A tryptophan on one of the target's helices is the landmark of this site, with leucines and a proline close by and a charged loop to one side. The target is a phage gp6-like head-tail connector protein from Sphingomonadaceae, and the design is an 80-residue minibinder. Every structure and outcome here comes from prediction, not measurement.

Target sequence: MAEPVTLSEIKVHLRIDEDVTDEDEALEAMILAARRTVELRTRRTIVGAAPTLIEADLETARHAIKLLVGTMYADREGGREPGLVQWLLDPLIAFDDGSEP

Starting binder: NSKKRKANNEFITPDFIEEIGESQLKLIRGMKSIRRVEYSAERLRQIIEEEDYSDEQAKILKKFLKKIKKALRELIKRNQ

The two are predicted to dock like this:
């Protein structure tokens, strides 16, 4: 039940050398926050006993997580999240009553 | 505008946009709802127009927008 995006993957994404470790703790916190944000917005789970974002849906969620972490890392004074995040997440959203808009 | 939207473009590389686009196309091609595919295409069009992407980034996003619009036309034909 590990994070779907690893620290090493985030370092590749952000172009941080693997042997540069002074921001590891902050990056891990950003990964966790991004994953929980995706779970909240989709009302689905990635980490836990019975994850519902799996297979291709998880692949899309992983991209959204990387975008979110990139935003957090690059703009630590706050900034606008890329529209691509919600664009990726919209098809993944679970509806509570099963109705469609 | 650019002052408030720092550095996202730097981490949204052309290769990463290709990965995002292919992942999203896979989901869109599985959709049965014309409304959902239309919404997805219109949101991407708005994102390309409203957000500050480089010419290279926008070119790839526009490529995927064209592919989504093609999937939409094919879905419309199947429902005739």
């Amino acid at each position: 039940m590990a994070e779907p995006v690893t620290l090493s993957e985030i370092k590749v994404h952000l172009r941080i050398d693997e042997d540069v470790t002074d921001e590891d703790e902050a990056l891990e916190a950003m990964i966790l926050a991004a994953r929980r944000t995706v779970e909240l917005r989709t009302r689905r789970t990635i980490v836990g006993a019975a994850p519902t974002l799996i297979e291709a849906d998880l692949e899309t969620a992983r991209h959204a997580i990387k975008l979110l972490v990139g935003t957090m890392y690059a703009d630590r004074e706050g900034g606008r999240e890329p529209g691509l995040v919600q664009w990726l997440l919209d098809p993944l959203i679970a509806f509570d009553d099963g109705s469609e808009p | 505008n650019s002052k408030k939207r720092k550095a996202n473009n730097e981490f949204i590389t052309p290769d990463f946009i290709e990965e995002i686009g292919e992942s999203q196309l896979k989901l869109i091609r599985g959709m049965k709802s014309i409304r959902r595919v239309e919404y997805s295409a219109e949101r991407l069009r708005q994102i390309i127009e409203e957000e500050d992407y480089s010419d290279e980034q926008a070119k790839i996003l526009k490529k995927f927008l064209k592919k989504i619009k093609k999937a939409l036309r094919e879905l419309i034909k199947r429902n005739q």

The binder's first helix lays Phe16 and Ile20 against target His63 and Leu67, while its Gln24, Ser40, Leu44, Ile47 and Ile68 gather around target Trp87. Each step mutates the current lead, initially this starting binder, and mutations carry forward only when they improve on it.

Step 1, Ile12→Met + Gln46→Arg, is predicted to bind about as tightly as the current lead. Methionine keeps isoleucine's hydrophobic contacts with target Leu67 and Pro82, and position 46 has no lasting contact either way.

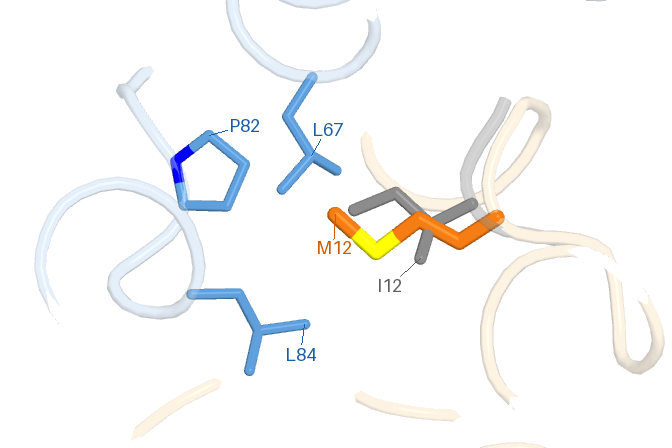
Ile12→Met near target Leu67, Pro82 and Leu84, with the old side chain gray, the new one orange and target residues blue. Throughout, dashed lines are the polar contacts of just the one model drawn; the discussion ignores those that don't recur across predictions.

With Phe11→Leu + Leu44→Asp + Leu61→Tyr in place at step 2, modelled binding is far worse. The original residues meet target Leu14 and Tyr73, Trp87, and Leu84, respectively; the variant cannot be placed reliably. A carboxylate against the tryptophan is one plausible cost.

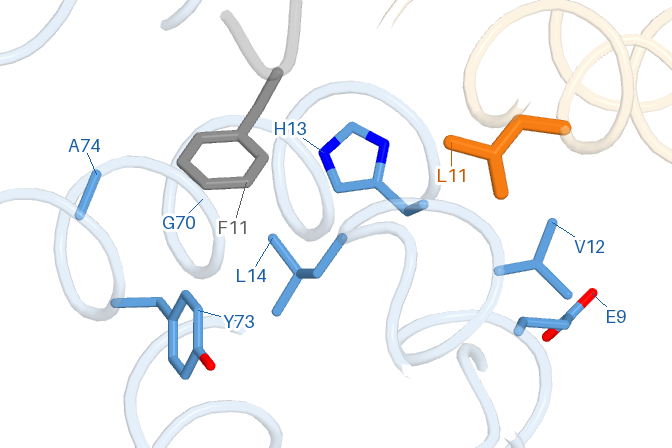
Phe11→Leu, overlaid on the earlier pose, near target Leu14 and Tyr73.

In step 3, Gln24→Arg + Arg35→Phe leaves predicted affinity about level. Arg24 retains the hydrogen bond to the target's Trp87 backbone and reaches its Pro91, while binder Ser40 loses a hydrogen bond to Trp87, perhaps an even trade. Position 35 stays out of steady contact.

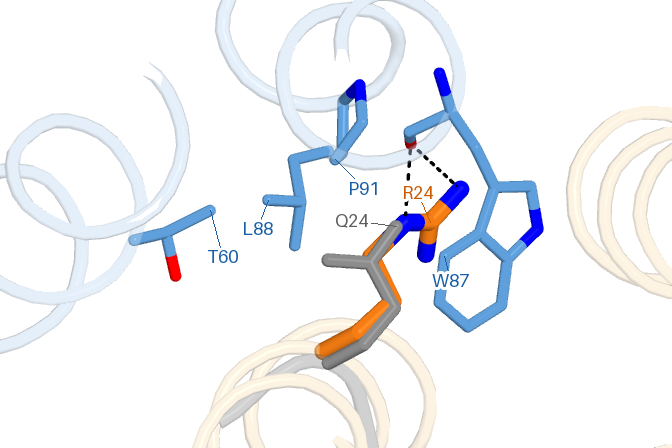
Gln24→Arg beside target Trp87, Leu88 and Pro91.

For step 4, Lys4→Asn + Lys6→Leu + Asn8→Glu + Leu44→Arg, the prediction is far looser binding. Asn8 had hydrogen-bonded to the backbone of target Arg80, but no dependable pose shows what replaces this. Charge at binder position 44 is again a suspect.

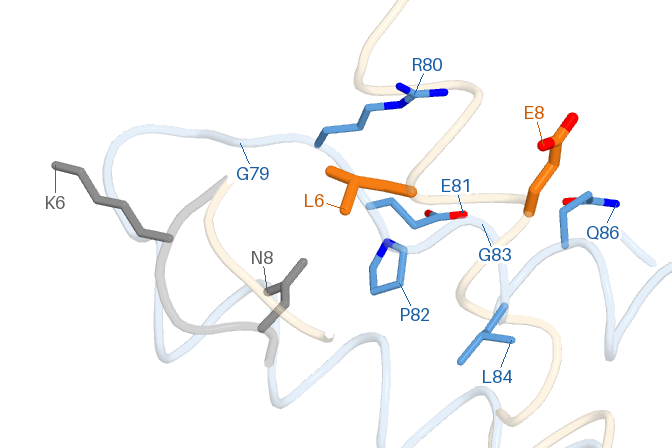
Asn8→Glu + Lys6→Leu, overlaid on the earlier pose, near target Arg80, Glu81 and Pro82.

The step 5 variant, Phe11→Arg + Ser23→His + Gln24→Met + Ile68→Met, is expected to bind far less tightly. Arg11 loses target Leu14, and positions 23 and 24 give up hydrogen bonds to target Thr60 and Trp87, although both methionines touch the tryptophan. Any of these losses could contribute.

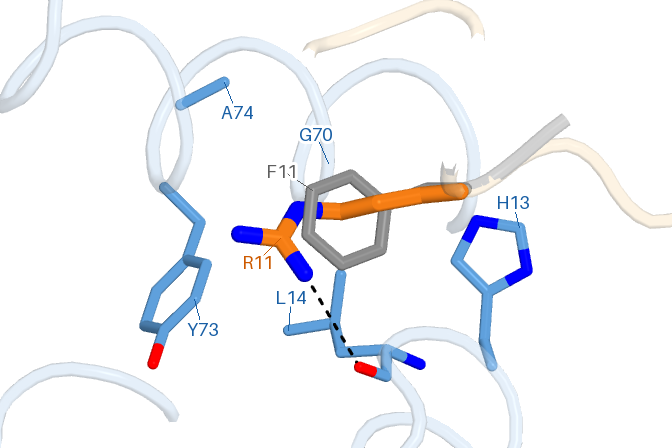
Phe11→Arg near target His13, Leu14 and Tyr73.

With Phe16→Trp + Arg35→Gln + Glu51→Ala at step 6, the target is engaged less well in the model. Trp16 keeps the same neighbours and Gln35 finds target Glu100, but Ala51 cannot hold the hydrogen bond to the backbone of target Gly83. That loss, or a shift around the larger ring, may be responsible.

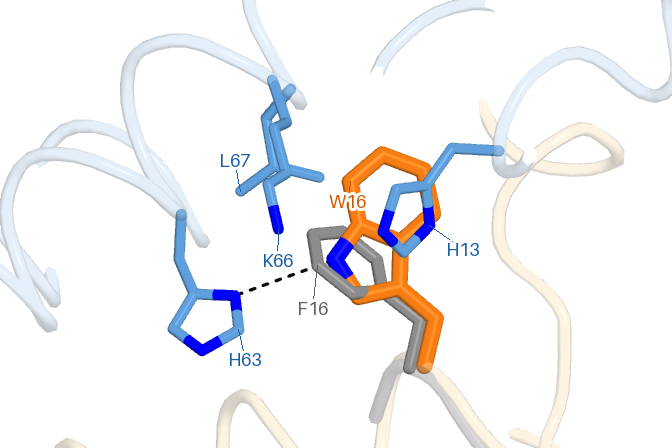
Phe16→Trp among target His13, His63, Lys66 and Leu67.

Against the current lead, step 7's Lys4→Leu + Arg36→Lys + Leu44→Gln + Glu51→Leu sharply lowers predicted affinity. It replaces side chains bonded to the target backbone at Pro91 and Gly83 and makes a partner of target Trp87 polar. The pose is too uncertain to separate these effects.

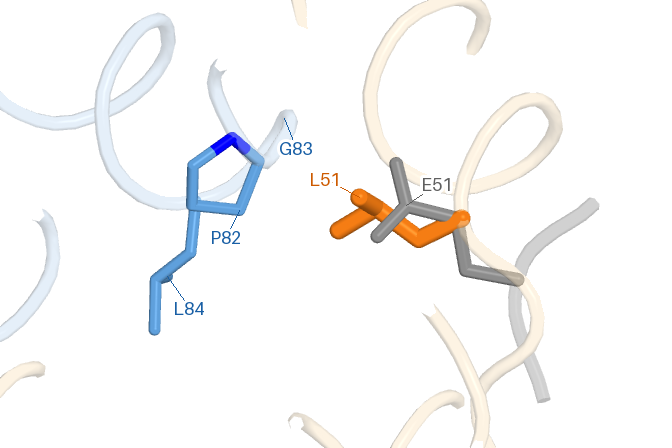
Glu51→Leu beside target Pro82, Gly83 and Leu84.

As for step 8, Arg5→Glu + Ala7→Met + Leu44→Ala + Glu51→Phe, computed binding is much looser. Ala44 still touches target Trp87 but offers less surface, and Phe51 forfeits the bond to target Gly83. New packing elsewhere apparently fails to compensate.

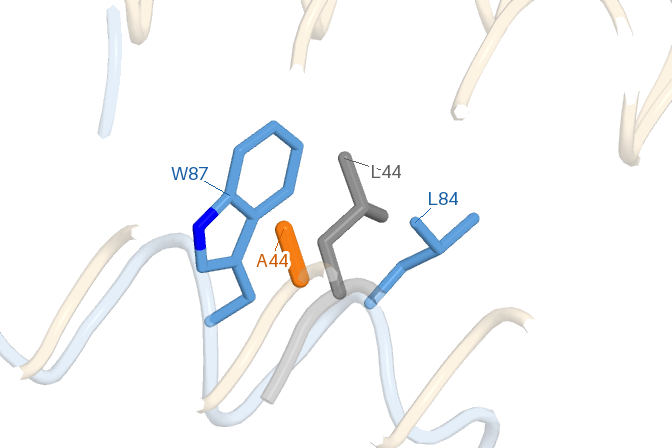
Leu44→Ala beside target Leu84 and Trp87.

Step 9, Lys6→Asn + Thr13→Gln + Leu27→Phe, is predicted to bind less tightly. Gln13 adds hydrogen bonds to the target backbone, and Phe27 trades target Pro91 for Ala56, Asp57 and Leu92, while binder Phe11 leaves target Tyr73. These contacts do not readily explain the decline.

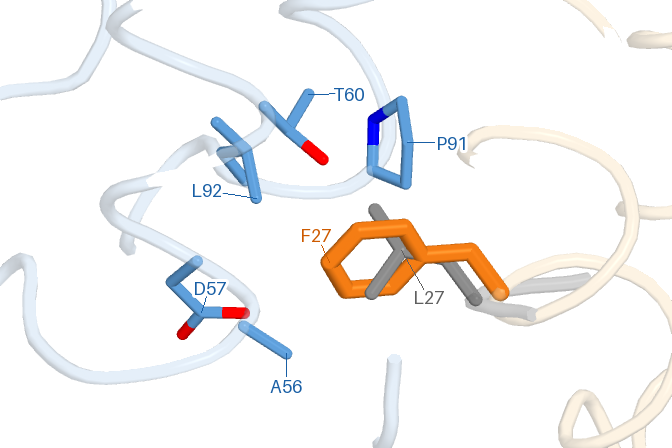
Leu27→Phe among target Ala56, Asp57, Thr60, Pro91 and Leu92.

With Phe11→Val + Gln24→Lys + Arg35→Tyr + Glu51→Asp in step 10, predicted engagement is worse. Lys24 and Asp51 preserve their bonds to the target backbone, but Val11 only grazes target Leu14. The smaller side chain may matter, as may contacts lost by binder Ser40 and Leu61.

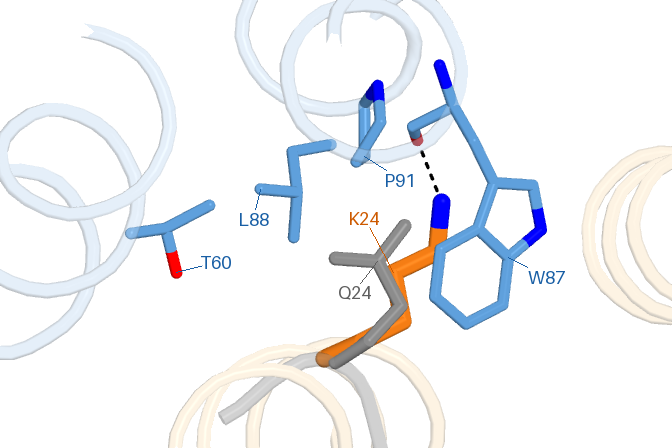
Gln24→Lys beside target Trp87, Leu88 and Pro91.

In step 11, Glu19→Val + Ser23→His + Leu44→Trp + Glu51→Met greatly reduces computed affinity. The side chains bonded to target Thr60 and Gly83 are gone, and no trustworthy pose emerges. Trp44 is hydrophobic but might be too bulky beside target Trp87.

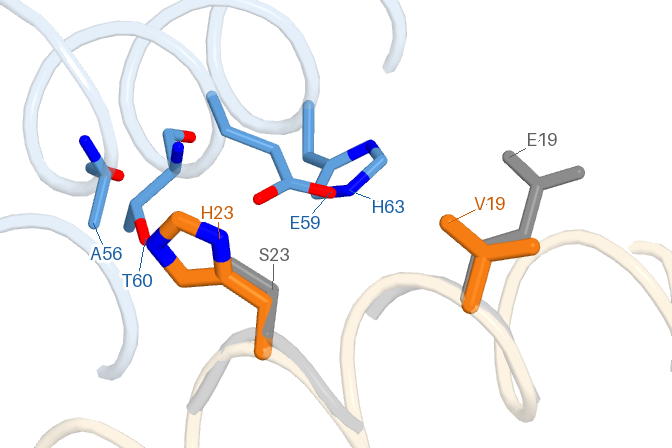
Ser23→His + Glu19→Val, overlaid on the earlier pose, near target Glu59, Thr60 and His63.

The step 12 variant, Ala7→Arg + Ile12→Val + Phe16→His, is modelled as a weaker binder. His16 hydrogen-bonds to target His63 but loses target His13 and Leu67, and Val12 scarcely reaches that leucine. Thinner hydrophobic cover is a likely explanation.

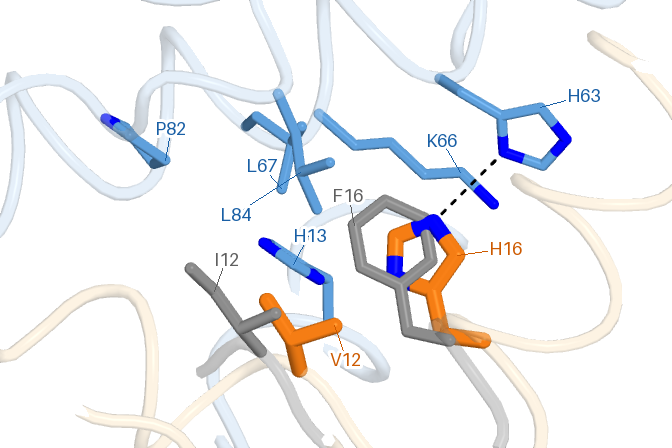
Phe16→His + Ile12→Val near target His13, His63, Leu67 and Pro82.

With Asn8→Pro + Ile20→Met + Ser23→Thr at step 13, predicted binding improves, and this becomes the current lead. Pro8 exchanges the bond to target Arg80 for packing against target Pro82. Met20 reaches target Leu84 instead of Leu67, and Thr23 moves its hydrogen bond from target Thr60 to His63 while resting against both and Glu59. A closer fit seems plausible, though no single mutation can take the credit.

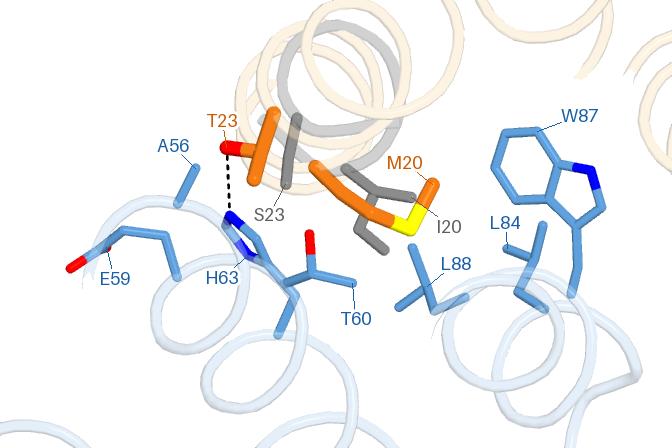
Ile20→Met + Ser23→Thr near target Thr60, His63, Leu84 and Leu88.

From that baseline, step 14's Asn9→Thr + Tyr39→Arg + Arg43→Thr + Lys77→Ala raises predicted affinity, and all four carry forward. Arg39 forms a salt bridge with target Asp90 and Thr43 lies against target Trp87, where their predecessors only brushed the surface. Thr9 and Ala77 have no stable contacts, but binder Ala7 gains target Pro82, and binder Pro8 gains target Thr71 and Ala74. The benefit could come from either helix or loop.

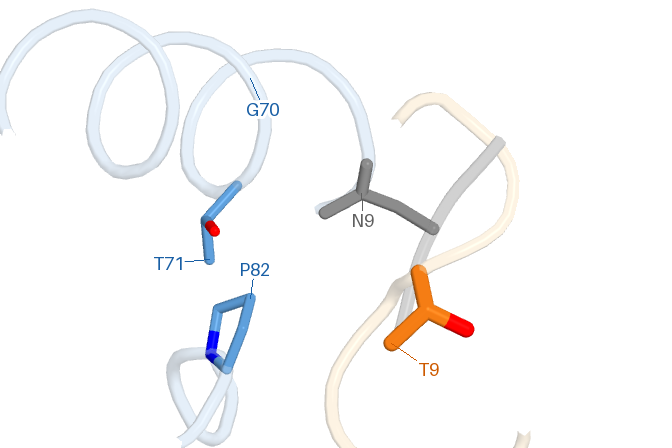
Asn9→Thr near target Gly70, Thr71 and Pro82.

For step 15, Arg5→Ser + Pro8→Val + Met20→Glu + Leu44→Gly, expected binding is far looser. The mutations remove a salt-bridge partner of target Asp75, put charge where Met20 met target Leu84 and Leu88, and strip a side chain from beside target Trp87. Without a reliable pose, the blame cannot be divided.

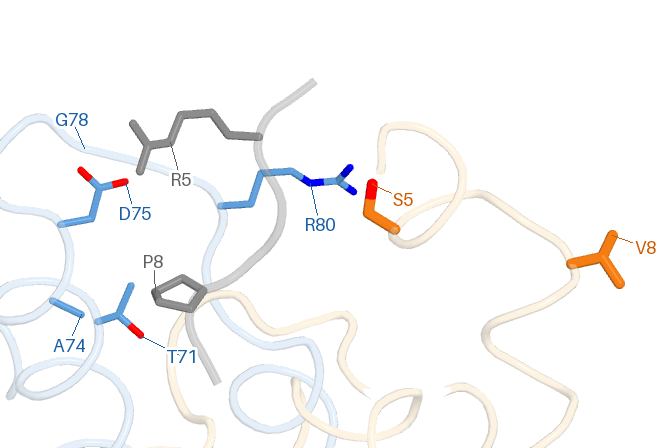
Pro8→Val + Arg5→Ser, overlaid on the earlier pose, near target Thr71, Ala74 and Asp75.

Step 16, Ala7→Ile + Ile12→Met + Leu27→Ile, is predicted to bind about as tightly as the current lead, which stays. Ile7 loses target Glu81, Met12 adds target Pro82 and Ile27 adds target Ala56. These hydrophobic exchanges seem tolerated together.

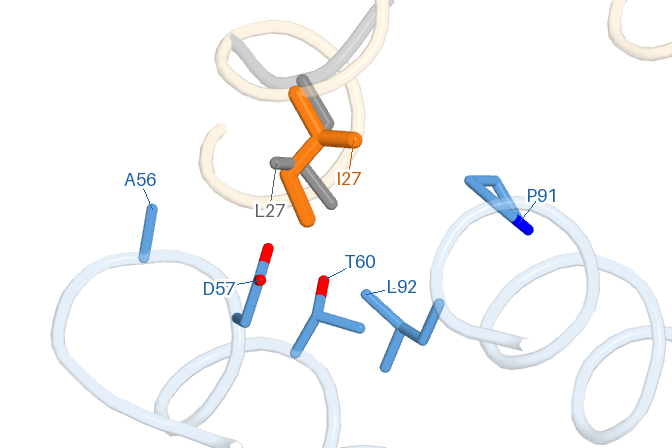
Leu27→Ile near target Ala56, Thr60 and Pro91.

With Gln24→Leu + Thr43→Arg in place at step 17, the target is engaged better in the model, and both are kept. Leu24 gives up the backbone hydrogen bond but stays against target Trp87 and Leu88, while the restored Arg43 only skims the tryptophan. Leucine probably suits this nonpolar patch, although it is never tested alone.

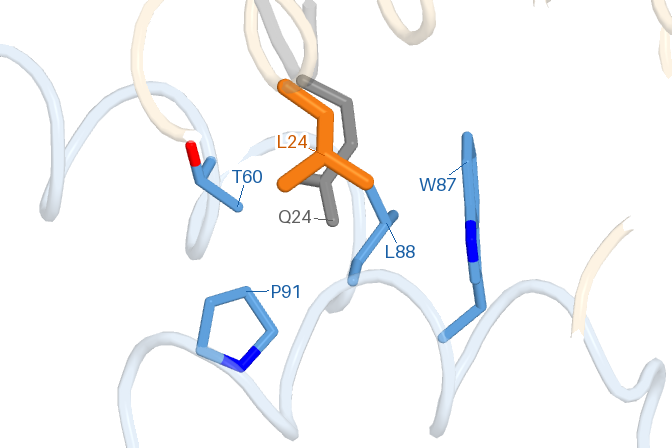
Gln24→Leu beside target Trp87 and Leu88.

This is the best design of the run, with a confidently modelled interface and far better predicted binding than the start. It carries Asn8→Pro + Asn9→Thr + Ile20→Met + Ser23→Thr + Gln24→Leu + Tyr39→Arg + Lys77→Ala.

Final binder: NSKKRKAPTEFITPDFIEEMGETLLKLIRGMKSIRRVERSAERLRQIIEEEDYSDEQAKILKKFLKKIKKALRELIARNQ

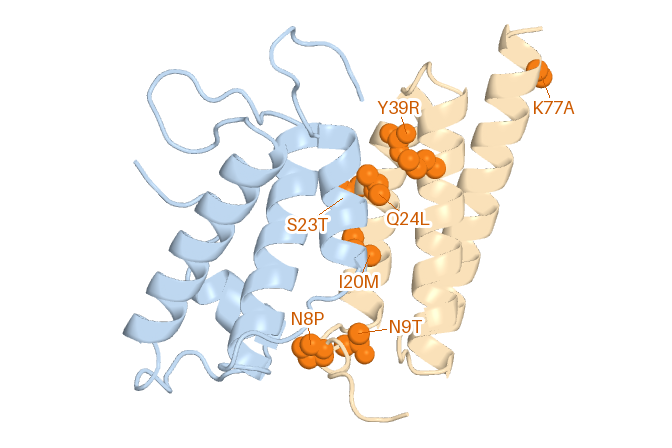
The final complex, with the target pale blue, the binder pale orange and side chains that differ from the start as orange spheres.

The predictions favor an aliphatic surround for target Trp87, supplied by binder Leu24, Leu44, Ile47 and Ile68, with hydrogen bonding from Ser40. They also favor hydrophobic cover for target Leu67, Leu84 and Leu88: aromatic rings at binder positions 11 and 16, isoleucine or methionine at 12, and methionine at 20. Binder Thr23 bonds to target His63, and binder Pro8 rests against target Thr71 and Ala74.

At the rim, the favored design pairs its Arg5 with target Asp75 and Glu77, its Arg36 with target Glu100, and its Glu51 with the backbone of target Gly83. The salt bridge from binder Arg39 is not among the final contacts, so it may be dispensable.

The clearest thing to avoid is replacing binder Leu44: every variant with a charged, polar, smaller or bulkier residue there is predicted to bind far worse. Variants that lose the binder's Phe11, Phe16 or Glu51 also fare worse. All of these changes come with other mutations, so each warning is an inference from the pattern.